# Tuning a nanobody against a Flaviflexus lipoprotein

The target is a lipoprotein from Flaviflexus.

Target sequence: MKRLIWLLAVGSLAACSSSETGGDAEACAQADEVVSQVREYRGIGMLTDEQANTATQWEFTLAEASVLATDHDLATTIRDLADASGNVAQHFDNEAAYATFEEIAGTLDSQCD

Starting nanobody, numbered sequentially along the chain: QVQLVETGGGLVQPGGSLRLSCAASGFPFDLFIMGWARQVPGKGLEWVSYIDTDGTPYYQDSVKGRFTISRDNAKSTVYLQMNSLKPEDTAVYYCATGVLFFLGELRMLSWGQGTQVTVSS

The predicted pose of the binder on its target:
């Protein structure tokens, strides 16, 4: 591990947001928001600086959503989606990166009905 | 909801040993990196050790050889065995769960409440 970045968010948001749902529905909702934005940005073709900065946050948002999931398959899918979104954000015009993201998004859709 | 509960802290003399435990619940424990960070008085929060999903451990240089991290996925528990303790190890120790991002950066996504370790003669 060459790089260690601590997210020092001391405000127990996960604990304070205890909707007591076990998190799968919330994980799905957060992940779907990111999927929608990725698809929207892909349709634009060229991102503004603000949109590019937003894209760097996709992986973080999905990683947070994955910790909310209690179903193992759902958590695995969202973790994989987070990795794929990071790749898309770094290689926005790469067809293979986007195709991988869409494959995982399809799996997510079937899990989150 | 994610819960991380640390136990095993306390007061110990220099050269002594303590074993910290972190019981986790509310998420699929085996899918996430687990780790320990500490808040040293007068300094910010610093990482201590983390353990990957496959059991591979990593240590900050200042604790390497003295501390051993381990995990038991069946019990959803991560441990930190601390030997040869020094006054400089005095801190609140926090358990955390995290992930490696695409660029290889480790980020901790959820935290326990902490357990105090005091090393004093």
């Amino acid at each position: 591990m060459k790089r260690l970045i601590w997210l020092l968010a001391v405000g127990s948001l996960a604990a304070c947001s205890s909707s007591e749902t076990g998190g799968d529905a919330e994980a799905c909702a957060q992940a779907d928001e990111v999927v929608s934005q990725v698809r929207e940005y892909r349709g634009i073709g060229m991102l503004t600086d603000e949109q590019a900065n937003t894209a760097t946050q996709w992986e973080f948002t999905l990683a947070e959503a994955s910790v909310l999931a209690t179903d193992h398959d759902l958590a695995t899918t969202i973790r994989d989606l987070a990795d794929a979104s990071g790749n898309v954000a770094q290689h926005f015009d790469n067809e293979a990166a986007y195709a991988t993201f869409e494959e995982i998004a399809g799996t997510l859709d079937s899990q989150c009905d | 909801q994610v819960q991380l509960v640390e136990t095993g802290g306390g007061l110990v003399q220099p050269g002594g040993s303590l074993r910290l435990s972190c019981a986790a619940s509310g998420f699929p424990f085996d899918l996430f990196i687990m780790g320990w960070a500490r808040q040293v008085p007068g300094k910010g929060l610093e990482w201590v050790s983390y353990i990957d999903t496959d059991g591979t451990p990593y240590y900050q240089d200042s604790v390497k050889g003295r501390f051993t991290i381990s995990r038991d996925n069946a019990k959803s528990t991560v441990y930190l065995q601390m030997n040869s303790l020094k006054p400089e190890d005095t801190a609140v120790y926090y358990c955390a769960t995290g992930v490696l991002f695409f660029l290889g950066e480790l980020r901790m996504l959820s935290w326990g409440q902490g357990t105090q370790v005091t090393v004093s003669s």

All structures here are predictions, and every effect on binding is computed from them rather than measured.

## 1. L100→M and M108→L

Both swaps lie in the binder's CDR3, where L100 only grazes the target's E59, R79 and D83, and M108 rests on its W6. The mutant ranks lower than the starting design, which remains the parent sequence. No reliable bound arrangement emerges. Both swaps preserve hydrophobicity, so side-chain shape may matter, but their effects cannot be separated.

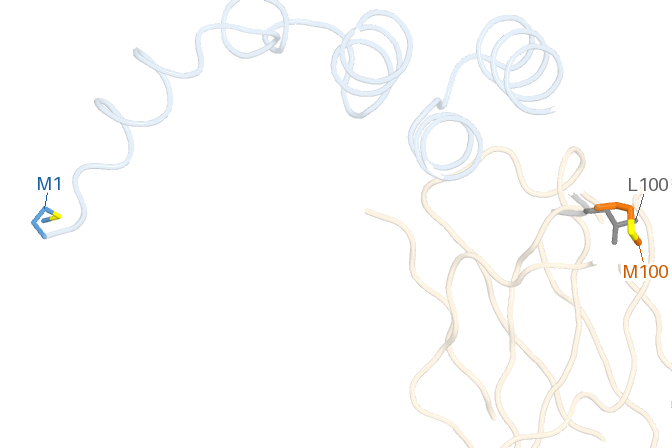
L100→M near target M1, with the old side chain in gray, the new one in orange and target residues in blue. Dashes in these pictures mark polar contacts in a single prediction; the text goes by what most predictions agree on, which may be fewer bonds.

## 2. R107→S

In CDR3, R107 lies against the target's L7 and F60. The swap is predicted to be harmless, ranking about level with the parent sequence, and is not kept. Serine just brushes F60, while the binder's L106 and M108 lose their packing on target L4 and W6. Neither arginine's charge nor these peripheral contacts seem essential.

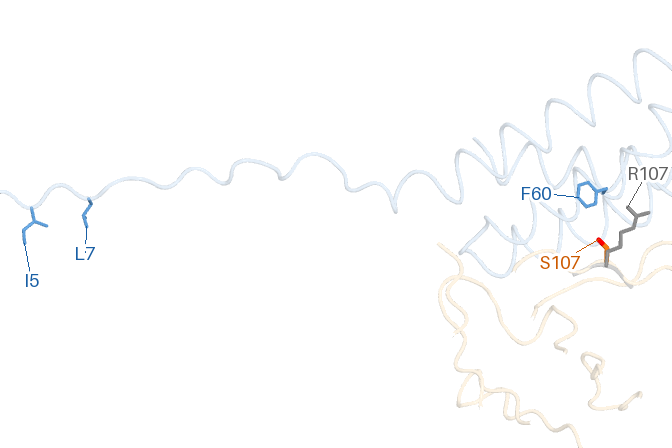
R107→S with target I5, L7 and F60.

## 3. F27→A and E105→R

F27 in CDR1 lightly touches target V67 and A69, and E105 in CDR3 packs against target I5. The predicted effect is strongly negative, and the pair is dropped. The mutant cannot be placed on the target with confidence. Removing a ring that may support CDR1 could be responsible, as could reversing a charge in CDR3.

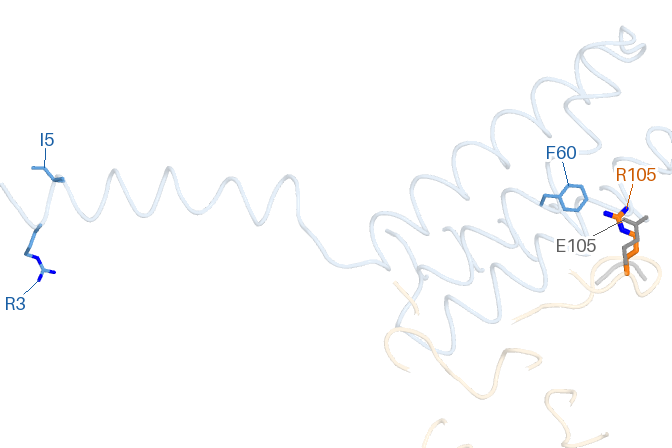
E105→R with target R3, I5 and F60.

## 4. F101→Y

The ring of F101, in CDR3, sits on the target's helical residues E59, F60 and A63. Tyrosine ranks far lower, so phenylalanine stays. The mutant's binding position is uncertain. Since the swap adds only a hydroxyl, the site may lack room for it or a partner to hydrogen-bond with it.

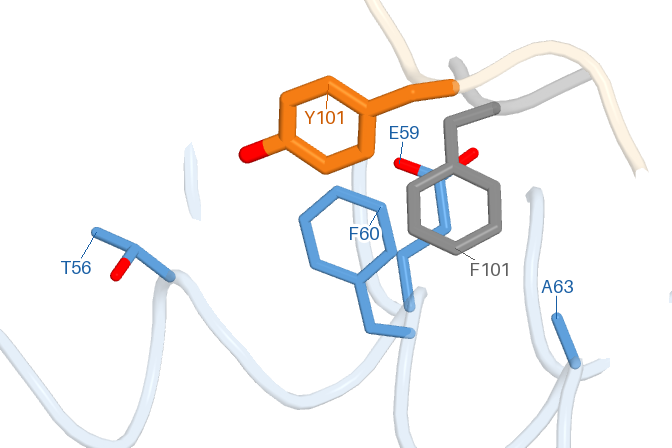
F101→Y with target T56, E59, F60 and A63.

## 5. F32→V

F32 in CDR1 covers the target's S66, V67 and R79. This swap is predicted to be very harmful and is discarded. No dependable complex is modelled. Valine is hydrophobic too, but probably too short to span the surface that the flat ring covers.

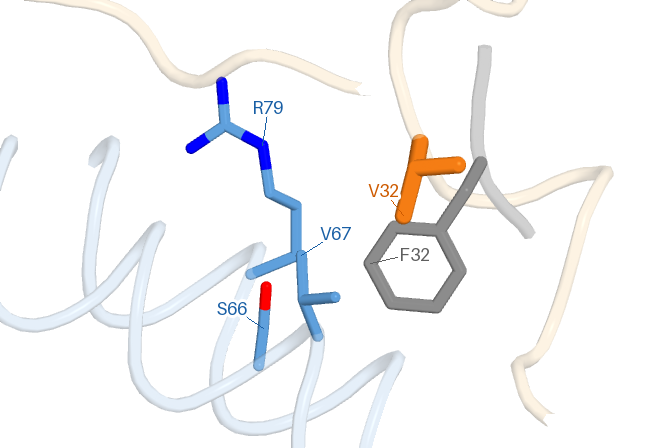
F32→V with target S66, V67 and R79.

## 6. L100→V and R107→L

In CDR3, L100 skims target E59, R79 and D83, while R107 leans on target L7 and F60. The mutant ranks higher and becomes the parent sequence, carrying both swaps forward.

V100 packs against target K2, and L107 keeps the L7 and F60 contacts. Elsewhere, the binder's F27 settles onto V67 and its F101 loses A63. Leucine plausibly suits its greasy neighbors without bringing a charge among them, and β-branched valine may stiffen the loop. Neither swap is tested alone, so the credit belongs to the pair.

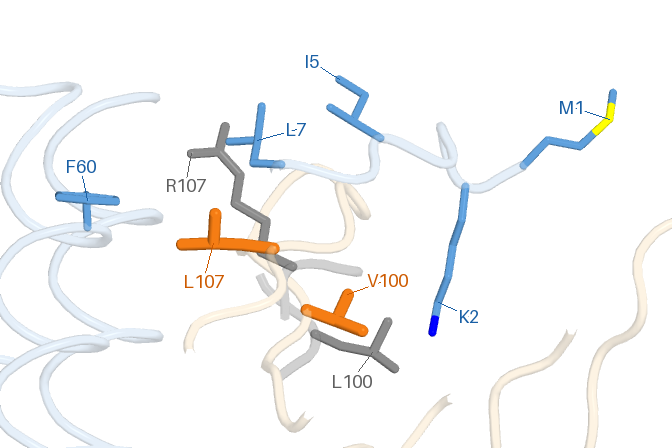
R107→L and L100→V with target M1, K2, I5, L7 and F60.

## 7. G26→N and F102→L

G26 in CDR1 sits at the fringe of target V67, A69 and T70. F102 in CDR3 hydrogen-bonds through its backbone to target E59 and packs on G86, N87, Q90 and H91. Together the swaps have a large negative predicted effect, and neither is kept.

N26 only brushes T70, and L102 makes just glancing contact with E59 and D83. The binder's F32 and L103 lose R79 and Q90, respectively. New contacts do not compensate: binder P28 meets T70, F101 regains A63, and L31 forms a backbone hydrogen bond to R79. Losing the ring is a likely cause, though G26→N may contribute.

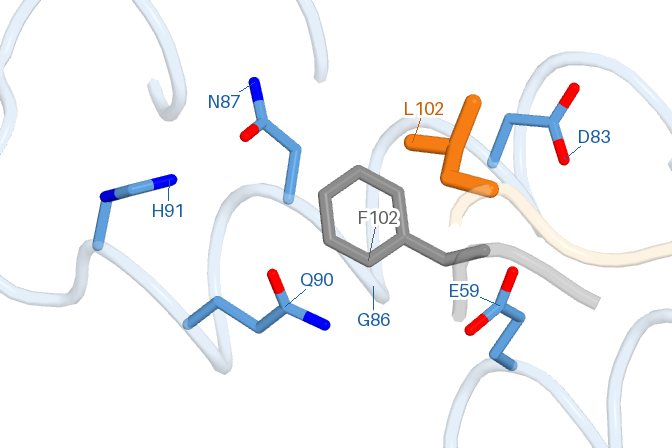
F102→L with target E59, D83, G86, N87, Q90 and H91.

## 8. L31→N

L31 in CDR1 nestles against H72, A75 and T76 on a target helix. The mutant ranks far below the parent sequence and is set aside. Its placement on the target is unreliable. Asparagine is close to leucine in size, which suggests that this patch favors a nonpolar surface over an amide that must shed water.

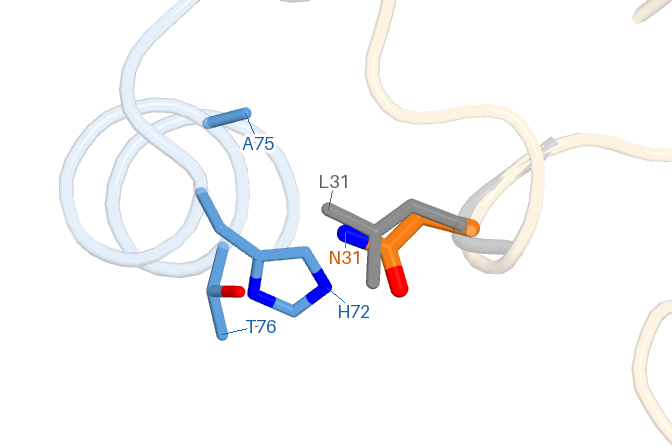
L31→N, laid onto the earlier design's pose, with target H72, A75 and T76.

## 9. M34→N

M34 in CDR1 has no consistent contact with the target. The swap is predicted to be helpful, and N34 joins the parent sequence. Asparagine makes no lasting contact either, so the contacts do not explain the gain. An indirect effect on loop shape is possible.

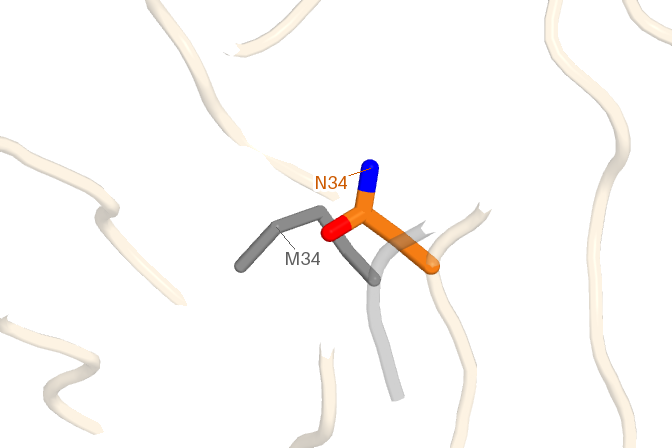
M34→N, with no target residue close enough to be drawn.

## 10. G26→N and F101→Y

In the current parent sequence, G26 of CDR1 grazes target V67 and T70, and F101 of CDR3 packs on target E59 and F60. The pair ranks much lower and is rejected. No convincing bound position is found. F101→Y alone was very harmful in the predictions for mutant 4 and could suffice here, leaving the effect of G26→N unresolved.

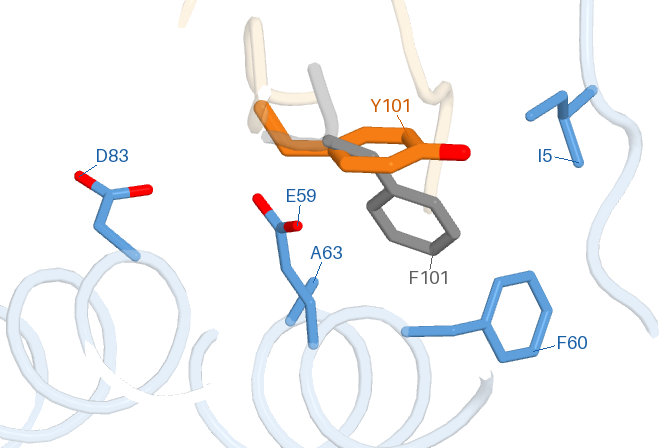
F101→Y with target I5, E59, F60, A63 and D83.

## 11. D30→E

D30 in CDR1 both hydrogen-bonds to the target's H72 and packs against it. The predicted effect is sharply negative, so aspartate remains. Glutamate keeps the hydrogen bond but loses the packing. With the charge unchanged, the extra methylene probably spoils a close fit against the histidine.

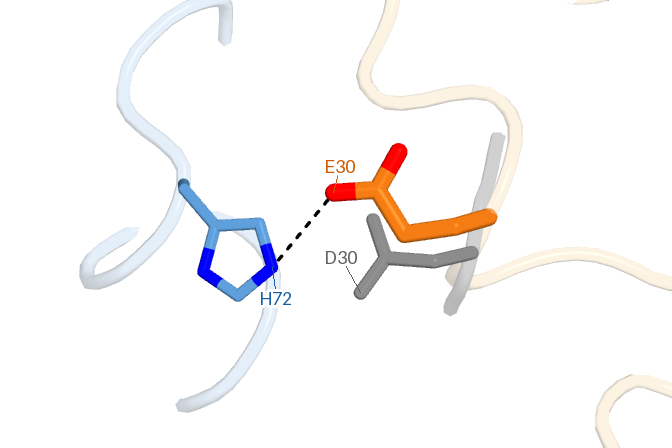
D30→E with target H72.

## 12. F102→V

The binder's F102 lies across target G86, N87, Q90 and H91, with its backbone hydrogen-bonded to E59. Valine is predicted to be highly harmful and is not adopted. The model gives no trustworthy complex. Glycine leaves a flat patch on the target helix, which a ring can probably cover much better than a short, branched side chain.

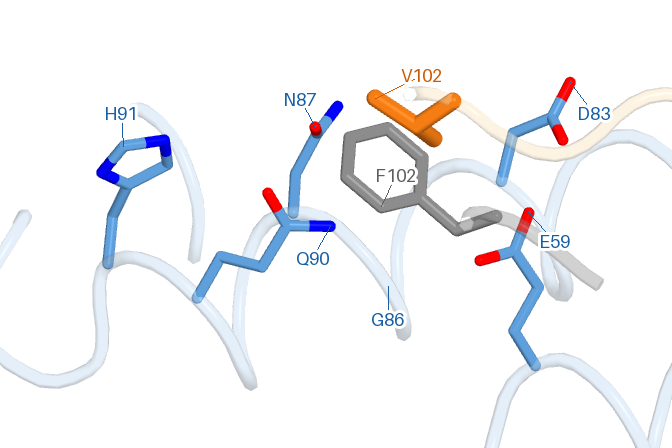
F102→V with target E59, D83, G86, N87, Q90 and H91.

## 13. F102→P

This swap also replaces the CDR3 residue that joins target E59 to the surface around G86 and Q90. The mutant ranks far lower, leaving the parent sequence unchanged. P102 holds no stable contact, and binder L103 loses Q90, although F101 regains A63. Proline lacks both the aromatic ring and a backbone NH, and it may also distort the loop.

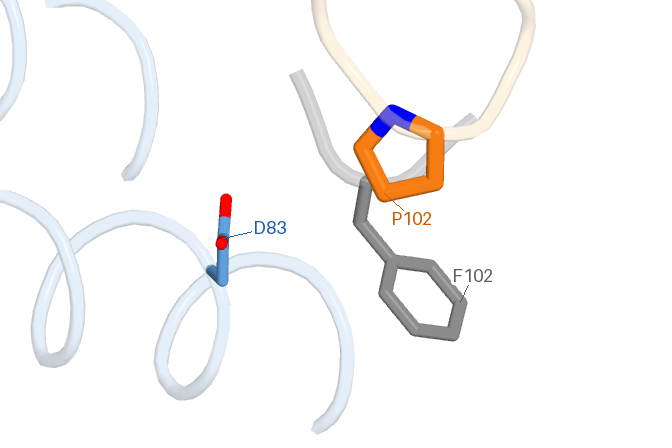
F102→P, with the old binder laid onto the new pose, near target D83.

## 14. F32→N

In CDR1, F32 packs against target S66, V67 and R79. Asparagine has a strongly negative predicted effect and is discarded. How this mutant would sit on the target is unclear. With both a smaller polar and a smaller nonpolar residue faring badly, the broad ring seems to be what matters.

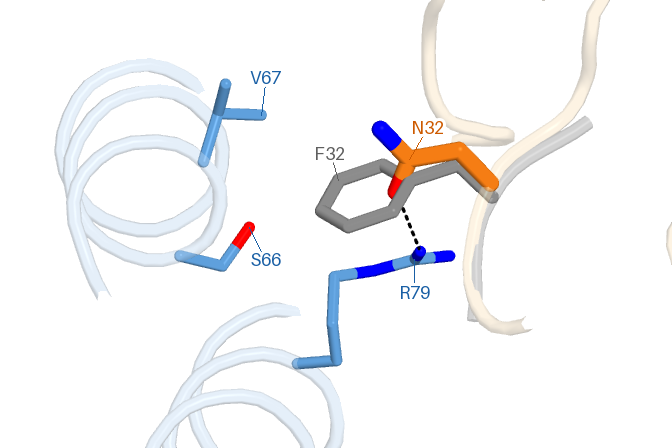
F32→N with target S66, V67 and R79.

## 15. S110→W

S110, near the end of CDR3, makes no regular contact with the target. The swap is predicted to be very harmful, and serine is retained. Tryptophan reaches target V67, but the binder shifts position and its F27 loses that same residue. The added bulk appears to gain a contact by disturbing the existing fit.

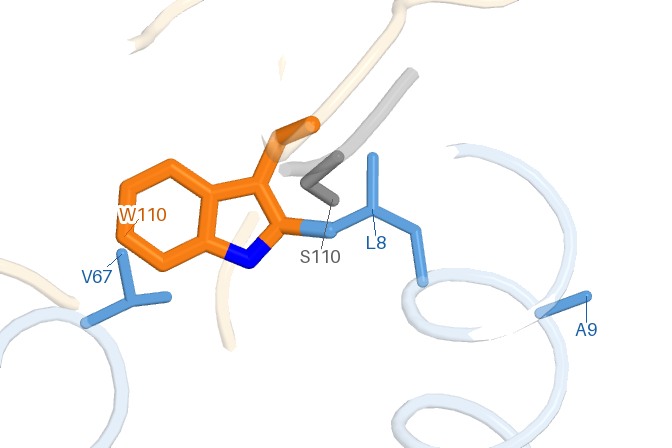
S110→W with target L8, A9 and V67.

## 16. L109→A

L109 in CDR3 rests on the target's A63. Alanine ranks far lower and is not carried forward. The prediction does not settle on a credible complex. Leucine's length is probably needed to reach the small alanine on the target helix, and it may also support CDR3.

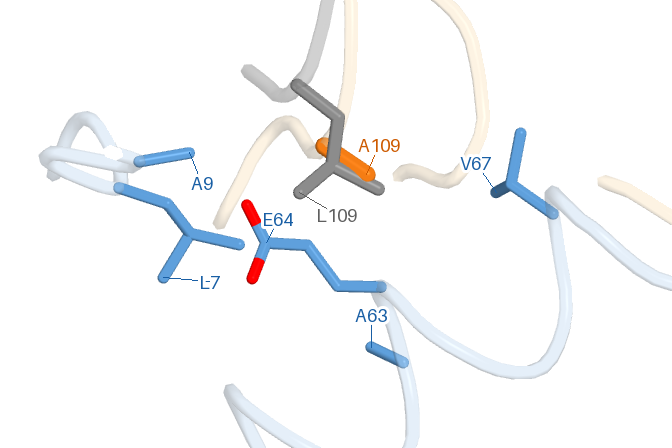
L109→A with target L7, A9, A63, E64 and V67.

## 17. P28→N

P28 in CDR1 packs on target H72 and A75. The predicted effect is positive, and this mutant becomes the parent sequence. Asparagine preserves that packing and adds hydrogen bonds to the backbone of A69 and T70, in the adjoining target loop. Loops often expose backbone groups that an amide can pair with, which proline's side chain cannot do. That likely accounts for the gain.

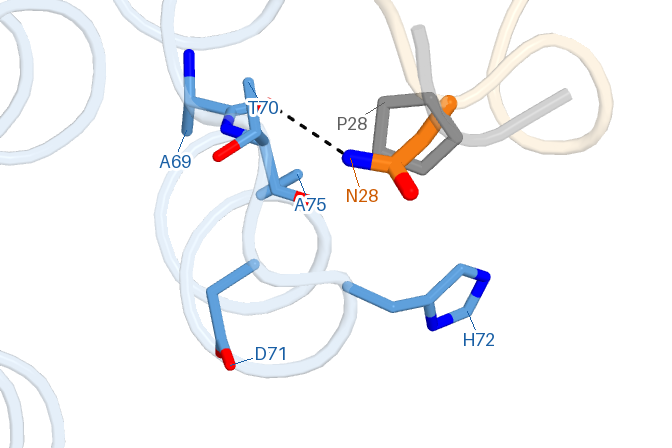
P28→N with target A69, T70, D71, H72 and A75.

## 18. N28→G and D52→G

N28 in CDR1 hydrogen-bonds to the backbone of target A69 and T70 and packs on H72 and A75, whereas D52 in CDR2 has no persistent target contact. The mutant ranks much lower, and both swaps are dropped. Neither glycine keeps hold of the target. Losing the bonds and packing at position 28 is the simplest explanation, but an indirect cost from D52→G cannot be excluded.

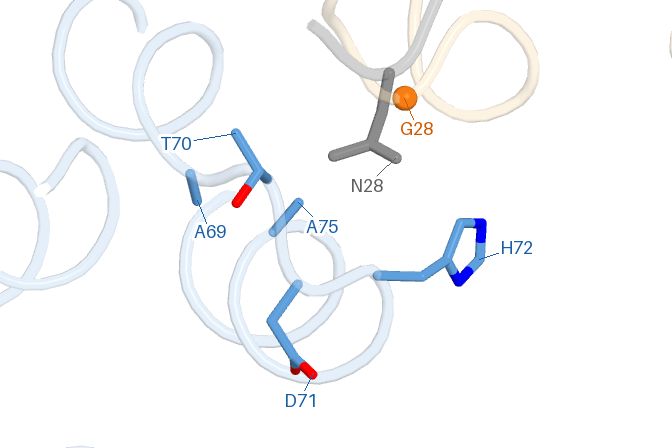
N28→G with target A69, T70, D71, H72 and A75.

## 19. F102→R

F102 in CDR3 provides a backbone hydrogen bond to target E59 and packing on G86, N87, Q90 and H91. Arginine is predicted to be very harmful, so the parent sequence stands.

R102 forms a salt bridge with E59, hydrogen-bonds to Q90 and packs on G86, but no longer covers N87 or H91. The binder's L103 loses Q90, while F101 regains A63 and L106 makes a backbone-to-backbone hydrogen bond with target I5. The new polar contacts apparently cannot replace the ring's broad fit.

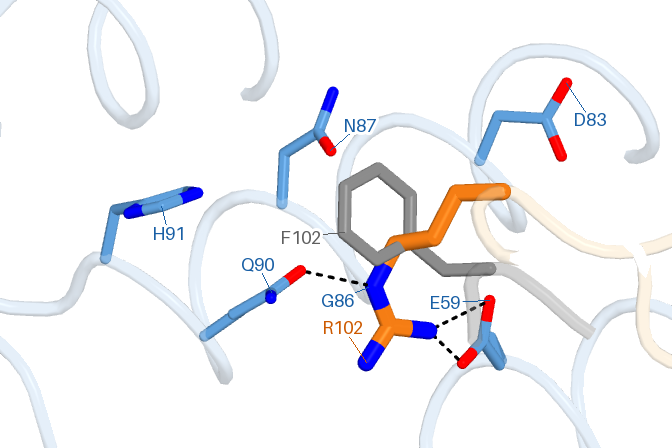
F102→R with target E59, D83, G86, N87, Q90 and H91.

## The resulting design

The best design is mutant 17, which carries P28→N, M34→N, L100→V and R107→L. It ranks far higher than the starting nanobody, and its interface is predicted with confidence.

Final sequence: QVQLVETGGGLVQPGGSLRLSCAASGFNFDLFINGWARQVPGKGLEWVSYIDTDGTPYYQDSVKGRFTISRDNAKSTVYLQMNSLKPEDTAVYYCATGVVFFLGELLMLSWGQGTQVTVSS

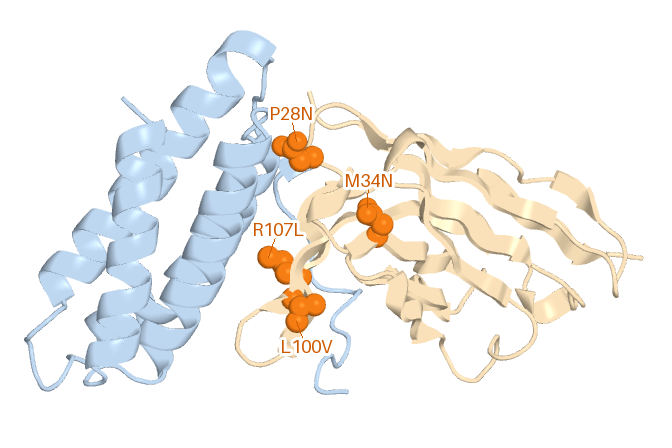
The final complex, with the target in pale blue, the binder in pale orange and side chains that differ from the start as orange spheres.

## What this target wants from a binder

The predictions favor close packing of CDR1 and CDR3 against the target's helices. Binder phenylalanines carry much of it: F32 on target S66, V67 and R79, F101 on E59 and F60, and F102 on G86, N87, Q90 and H91, with its backbone bonded to E59. Leucine is favored at binder position 31, against H72, A75 and T76, and at 109, against A63 and V67.

Polar side chains are favored where they fit precisely: binder D30 at target H72, and binder N28 at the backbone of A69 and T70. The binder's V100 and L107 are supported as a pair, although position 107 also tolerates serine. Its N34 helps in the model without a steady target contact.

The predictions argue against shrinking the binder's hydrophobic anchors or making them polar, even by a hydroxyl at 101. They also disfavor lengthening D30, putting tryptophan at 110, and trading the ring at 102 for a salt bridge. In these models, a new contact pays off when the packing around it survives.